# Redesigning a nanobody against a PC4 domain protein

The target was the transcriptional coactivator p15 (PC4) C-terminal domain-containing protein of a Planctomycetaceae bacterium.

Target sequence: MSKPILKFELGHLSVAVWENAREDRAPQQSVSVTRRYFDKQDSSWKSTSVSINPADVPTVIRLLQATESALLEPTSMPESTAPDF

Starting nanobody, numbered sequentially along the chain: QVQLVESGGGPVEAGGSLRLSCAASGRKFYLIAYAWFRQAPGKEREFLSVLRNYFSKVSIADSVKGRFTMSRDPAKITVYLQMNGLKPEDTAVYYCAADTVSTDDPDRFRRDVDDWGQGTQVTVSS

Predicted complex (target, then binder):
């Protein structure tokens, strides 16, 4: 039974580092980002994951930070949907 | 394999305080979560607290919230459980645990952790 070499869980999100044996080379590490969600169709918890090369982790961080910044900025929504002040 | 050693237990009068320590040694790559549990005679191990490296929040069980606090020495691989206002009901063997999985869910932590200490006895007299 496999266990990641480390795993951070926060809510329904997690990031794990795995180490995989390779017969002809040093073991290779991989990073997985996982989201658990409740599937209302069959009333069960499910997960979806993406695998990331460890070398790409800094790039993923930068992309997510940029995404967060963009989501925090005011949007150019039509005025009829803007909050009353 | 990691070796965890608890210390600081012993007899104490009701209302008193104790500080438990847990020192980690041996091979301990990626130990990123530490927890305290206790086990009274005839009962299952009870979760008390978990400290997750790289996160600032310590999770404390409701049964001891306000009386127990958990901390880590940033210079050492040592965690502490400060226990105040001790009651006879706190009499138990106290265990430290450490793991490569950082979660604040006590059921998942208890199920998945591989490294437990031998325990230290706390006995609270009335």
């Amino acid at each position: 039974m496999s266990k990641p070499i480390l795993k951070f869980e926060l809510g329904h999100l997690s990031v794990a580092v795995w180490e995989n044996a390779r017969e002809d080379r040093a073991p290779q590490q991989s990073v997985s980002v996982t989201r658990r969600y409740f599937d209302k169709q069959d009333s069960s918890w499910k997960s979806t994951s993406v695998s990331i090369n460890p070398a790409d982790v800094p790039t993923v961080i930068r992309l997510l930070q940029a995404t967060e910044s963009a989501l925090l900025e005011p949007t150019s929504m039509p005025e009829s949907t803007a909050p009353d002040f | 394999q990691v070796q965890l050693v608890e210390s600081g237990g012993g007899p104490v009068e009701a209302g008193g305080s104790l500080r438990l320590s847990c020192a980690a040694s041996g091979r301990k790559f990626y130990l990123i979560a530490y927890a305290w549990f206790r086990q009274a005679p005839g009962k299952e191990r009870e979760f008390l607290s978990v400290l997750r490296n790289y996160f600032s929040k310590v999770s404390i069980a409701d049964s001891v919230k306000g009386r127990f606090t958990m901390s880590r020495d940033p210079a050492k691989i040592t965690v502490y459980l400060q226990m105040n206002g001790l009651k006879p009901e706190d009499t138990a063997v106290y265990y430290c645990a450490a793991d490569t999985v950082s979660t604040d869910d006590p059921d998942r932590f208890r199920r998945d952790v591989d490294d437990w200490g031998q325990g230290t006895q706390v006995t609270v007299s009335s």

Every structure and effect described here was computed by a predictive model, not measured.

Round 1. With I32N+D99N, the binder was predicted to grip the target less well than the starting sequence. I32 in CDR1 had rested against target F8, and D99 in CDR3 had formed a salt bridge with target K3. Asparagine made the first site polar and the second neutral. The variant could not be placed reliably, so the cause remained unclear.

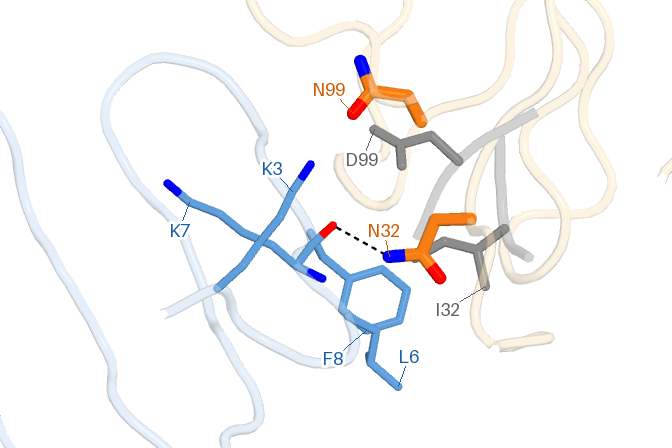
I32N+D99N near target K3 and F8, with old side chains in gray, new ones in orange and target residues in blue. In every panel, a dashed line is a polar contact in that particular model; the text counts only contacts that most of the models share.

Round 2. V101D+S102W+D112G was modeled next, and it appeared to impair binding severely. In the parent sequence, V101 of CDR3 lay against target K7, S102 made backbone hydrogen bonds with target K7 and E9, and the D112 backbone bonded to target K3. No dependable complex emerged. Tryptophan may have been too bulky for a site where two backbones met.

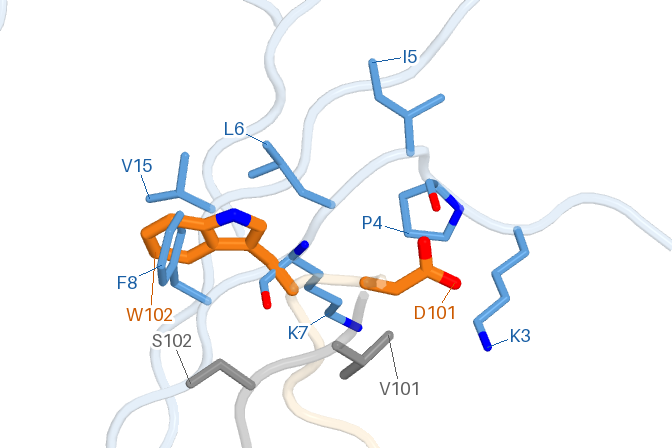
S102W and V101D, overlaid on the earlier design's pose, near target K7 and F8.

Round 3. The predicted effect of N53F+S102Y was to weaken binding greatly. N53 in CDR2 had only grazed target F8, whereas S102 had sat against it. The variant's position was uncertain, but two added rings beside F8 could have crowded CDR3 away from the target strand.

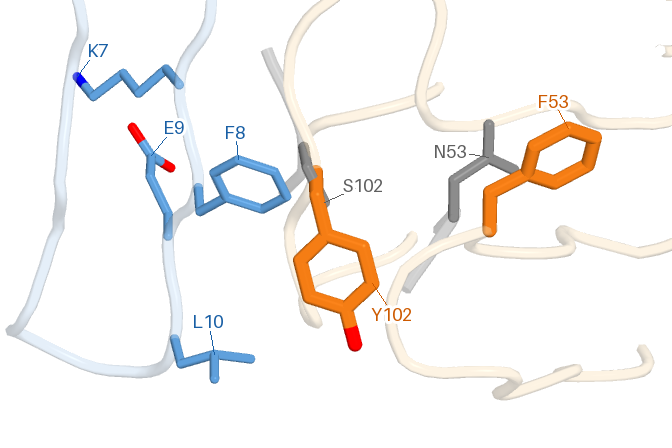
S102Y and N53F beside target K7, F8, E9 and L10.

Round 4. With Y30N+Y54H+F55N in place, the binder was predicted to fall far short of the parent sequence. Y30 in CDR1 had covered target I5 and L6. In CDR2, Y54 and F55 had met target F8, with F55 also reaching target L10. No convincing arrangement was found, plausibly because smaller, more polar side chains covered this hydrophobic surface poorly.

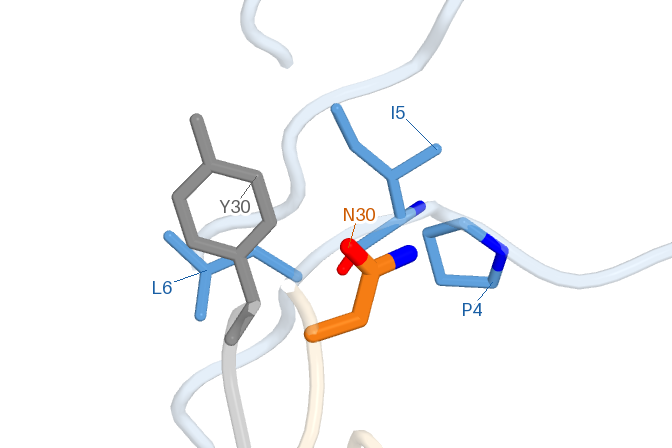
Y30N beside target P4, I5 and L6.

Round 5. The modeled complex bearing Y30F+F55R+V101L was likely much looser than that of the parent sequence, and its geometry was unresolved. The changes removed a hydroxyl near target I5 and L6, enlarged the side chain on target K7, and put a charge where F55 had touched target F8 and L10. That charge seemed the poorest chemical match, although it was not tested alone.

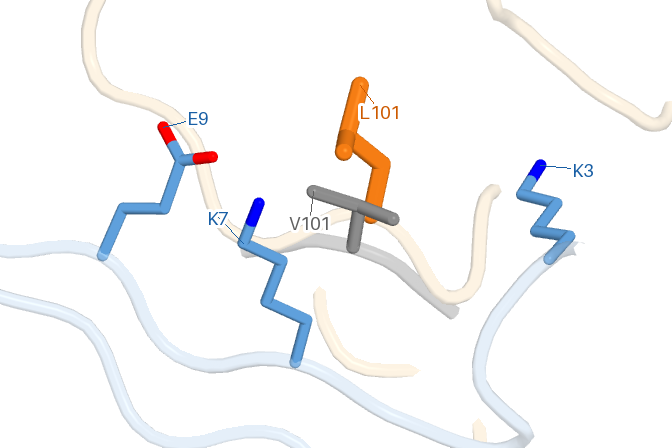
V101L, overlaid on the earlier design's pose, near target K3, K7 and E9.

Round 6. Against the parent sequence, the N53Y+F55Y+T103I variant lost heavily on predicted affinity and had no trustworthy placement. T103 in CDR3 had touched and hydrogen-bonded to target E9, and isoleucine offered no hydroxyl to that acidic residue. The two tyrosines also added bulk near target F8. Either effect might have contributed.

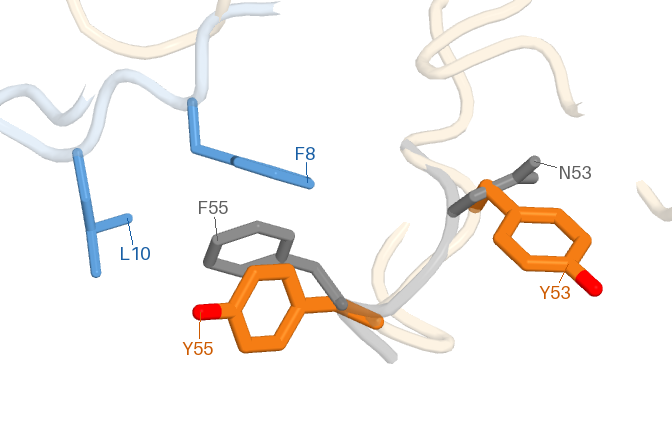
F55Y and N53Y, overlaid on the earlier design's pose, beside target F8 and L10.

Round 7. With I32W+S102L, the binder was expected to hold the target far more weakly. Both original residues had leaned on target F8, and the model could not settle on a complex with their larger replacements. Although both were hydrophobic, there was probably too little room for them around that ring.

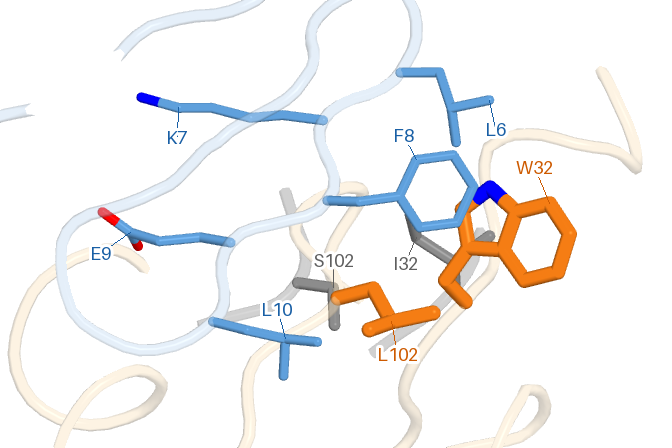
S102L and I32W along target L6 to L10.

Round 8. When Y30W+R52N was modeled, it appeared to damage binding badly, leaving no clear docking position. Y30 had fitted against target I5 and L6, and R52 in CDR2 had hydrogen-bonded to the backbone of target E9. The larger indole may have fitted poorly, but its effect could not be separated from that of shortening residue 52.

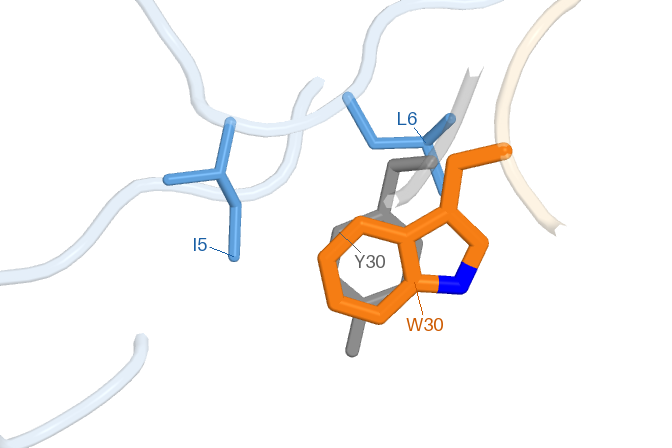
Y30W beside target I5 and L6.

Round 9. What V101Y+P106I did to predicted binding was strengthen it. V101 had contacted target K7, and Y101 kept that contact while also touching and hydrogen-bonding to target E9. Tyrosine plausibly suited these long, charged side chains by offering both a flat ring and a hydroxyl. Residue 106, also in CDR3, made no lasting contact before or after. Binder D104 gained backbone pairing with target E9 and contact with target L10. In exchange, R52 lost its hydrogen bond, S102 left target F8, and R108 approached the like-charged target R36. This variant became the parent sequence.

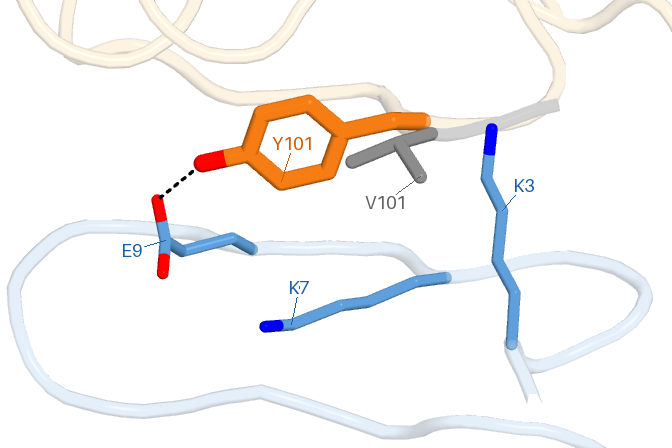
V101Y near target K3, K7 and E9.

Round 10. With R52F+N53P+S102A in place, the binder outperformed the parent sequence in the prediction. A102 kept the backbone bonds to target K7 and E9 and restored contact with target F8, suggesting that a methyl group suited this confined site. Residues 52 and 53, which had brushed target L10 and F8 respectively, now made no consistent contact. Binder D99 lost its salt bridge to target K3, while R108 no longer lay near the like charge of target K7. All three changes were carried forward.

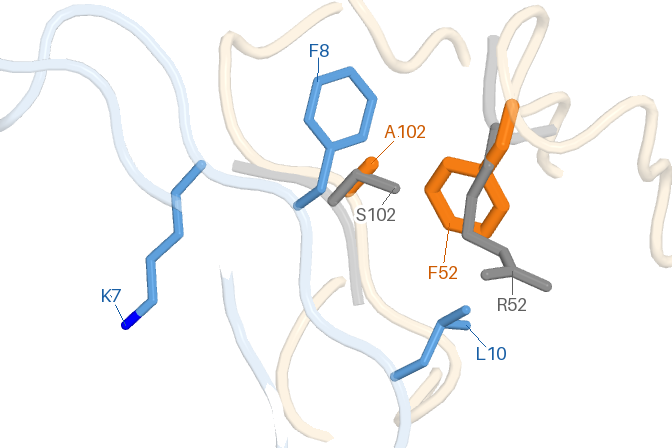
S102A and R52F near target K7, F8 and L10.

Round 11. The computed complex bearing D99G+R108K+R110Q, all in CDR3, was likely tighter than that of the parent sequence. K108 preserved the salt bridge to target E9 without arginine's close approach to target R36, which may have eased repulsion. Residues 99 and 110 had no persistent contact in either form. Binder T100 gained contact with target L6, and T103 shifted its hydrogen bond to the backbone of target E9. These changes joined the parent sequence.

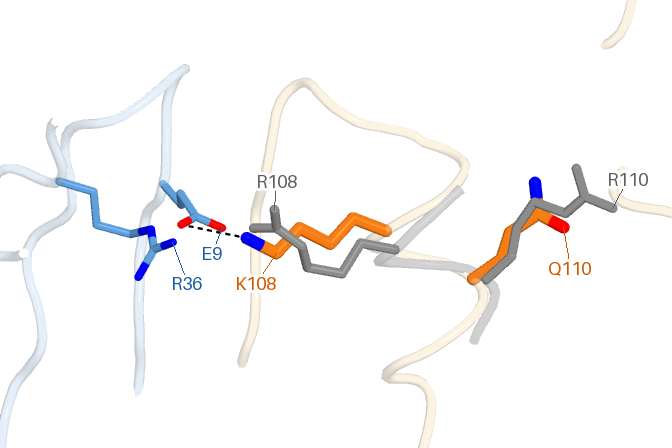
R108K and R110Q with target E9 and R36.

Round 12. Against the parent sequence, the I32P+Y54S+F55Y variant lost by a wide margin on computed affinity. All three new residues still touched target F8, P32 also reached target L6, and Y55 added a hydrogen bond to the backbone of target E9. However, binder Y30 came away from target I5 and L6, and T100 from target L6. Proline may have reshaped CDR1, while serine offered much less surface than tyrosine.

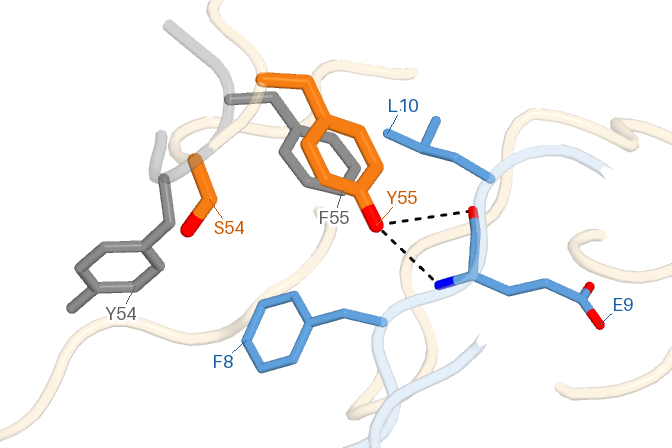
F55Y and Y54S beside target F8, E9 and L10.

Round 13. With Y30F+I32H+Y101E, the binder's predicted grip was far worse, and its placement was unreliable. Y30 had hydrogen-bonded to target Q29, which phenylalanine could not do. Histidine brought polarity beside target F8, and glutamate put a negative charge where Y101 had bonded to target E9. Each was a plausible liability.

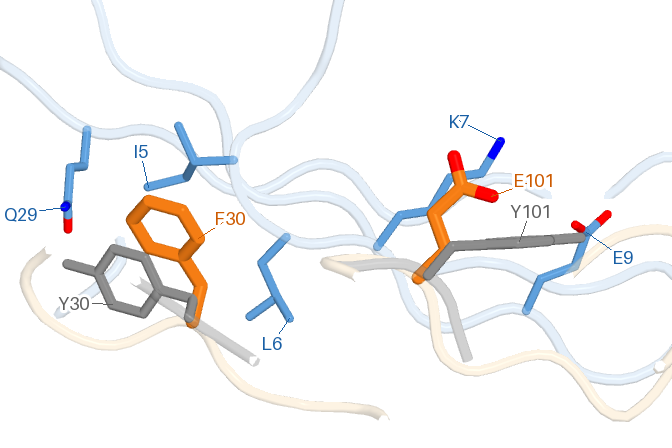
Y30F and Y101E near target I5, L6, K7, E9 and Q29.

Round 14. Y54N+Y101H+A102G, once modeled, appeared to impair binding sharply. N54 still touched target F8, and H101 kept tyrosine's contacts with target K7 and E9. G102 retained its backbone bonds but lost target F8, and neighboring T103 let go of target E9. Glycine's missing methyl and greater flexibility may have loosened CDR3, although the other two smaller side chains could also have mattered.

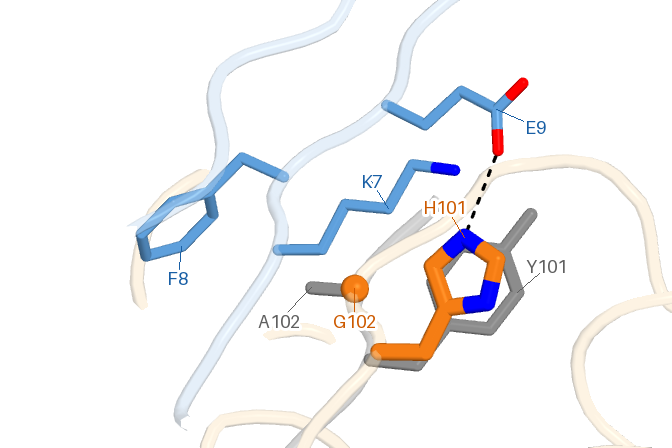
A102G and Y101H beside target K7, F8 and E9.

Round 15. The expected effect of T100K+A102E was to weaken binding drastically. T100 had nestled against target I5 and L6, A102 against target F8, and both had paired with the target's backbone. No credible complex was obtained, probably because long, charged side chains were ill suited to these close hydrophobic contacts.

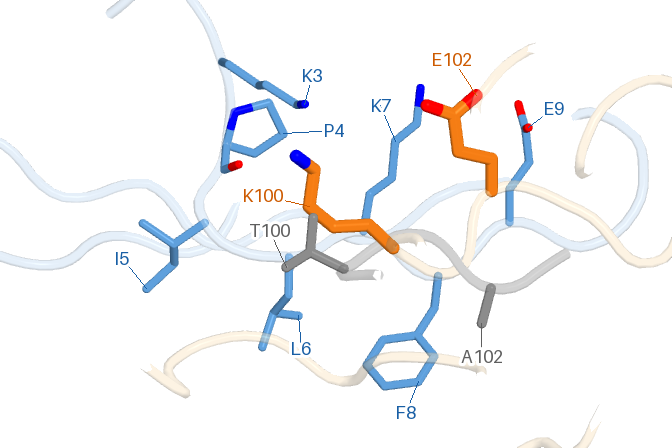
A102E and T100K, overlaid on the earlier design's pose, along target K3 to E9.

Round 16. With I32A+Y34M+G99S in place, the binder roughly matched the parent sequence in predicted binding. A32 only skimmed target L6 and F8, where isoleucine had pressed on F8, and residues 34 and 99 remained without stable contacts. Binder T100 lost target L6, and K108 neared target R36. The full bulk of I32 seemed dispensable, but the parent sequence was retained.

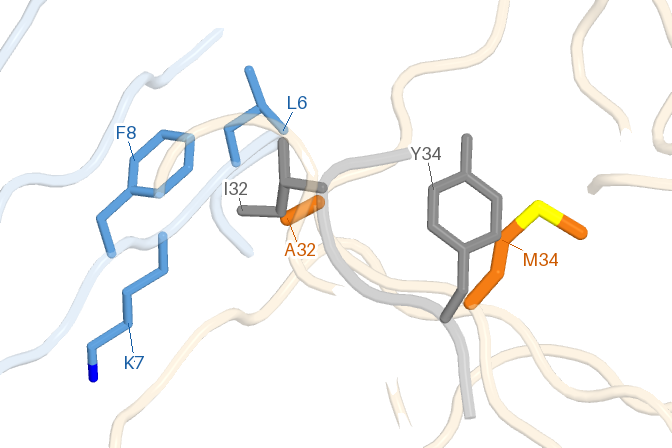
I32A and Y34M with target L6, K7 and F8.

Round 17. The modeled complex bearing I32A+F109W was likely about as tight as that of the parent sequence. A32 maintained contact with target F8, and residue 109 in CDR3 engaged the target steadily in neither form. Binder T100 lost target L6, and D104 lost hydrogen bonds to the backbone of target E9 and G11. The contacts did not explain why this cost so little. The changes were not kept.

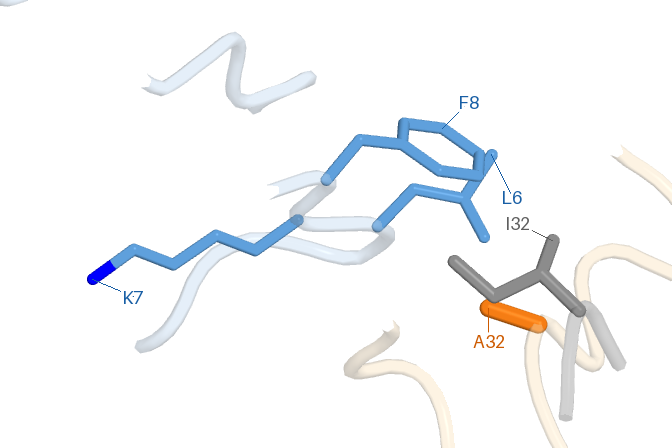
I32A beside target L6, K7 and F8.

The best design came from round 11 and carried R52F+N53P+D99G+V101Y+S102A+P106I+R108K+R110Q. It was predicted to bind far better than the starting nanobody, through a confidently modeled interface.

Final sequence: QVQLVESGGGPVEAGGSLRLSCAASGRKFYLIAYAWFRQAPGKEREFLSVLFPYFSKVSIADSVKGRFTMSRDPAKITVYLQMNGLKPEDTAVYYCAAGTYATDDIDKFQRDVDDWGQGTQVTVSS

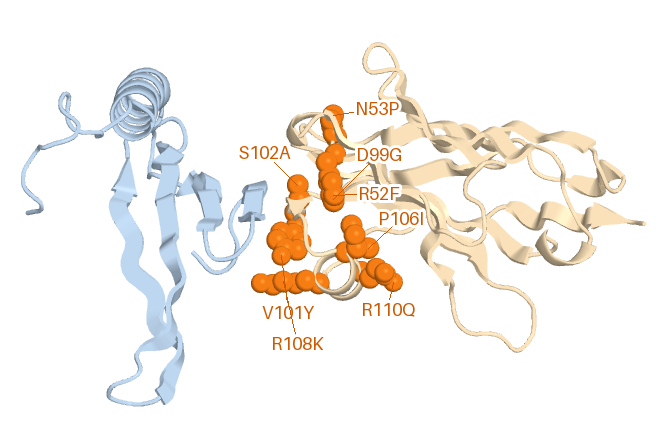
The final complex, with the target in pale blue, the binder in pale orange and side chains that differ from the start as orange spheres.

The predictions favored a binder whose CDR3 ran alongside the target strand from I5 to L10, with T100, A102 and D104 pairing backbone to backbone with target K7 and E9. Position 102 appeared to need a small side chain, preferably alanine, against target F8. Target E9 was best met by tyrosine at 101, threonine at 103 and lysine at 108, while binder D114 formed a salt bridge with target K3.

The strand's hydrophobic residues were best covered by aromatic rings: binder Y30 on target I5 and L6, Y54 on target F8, and F55 on target F8 and L10. Position 32 accepted isoleucine or alanine, and position 99 did not need its acid.

Because changes always came in groups, these preferences were inferences. On that basis, the predictions favored keeping the native rings at 30, 54 and 55, and avoiding bulky residues or glycine at 102, acids at 101, lysine at 100, and polar residues, tryptophan or proline at 32.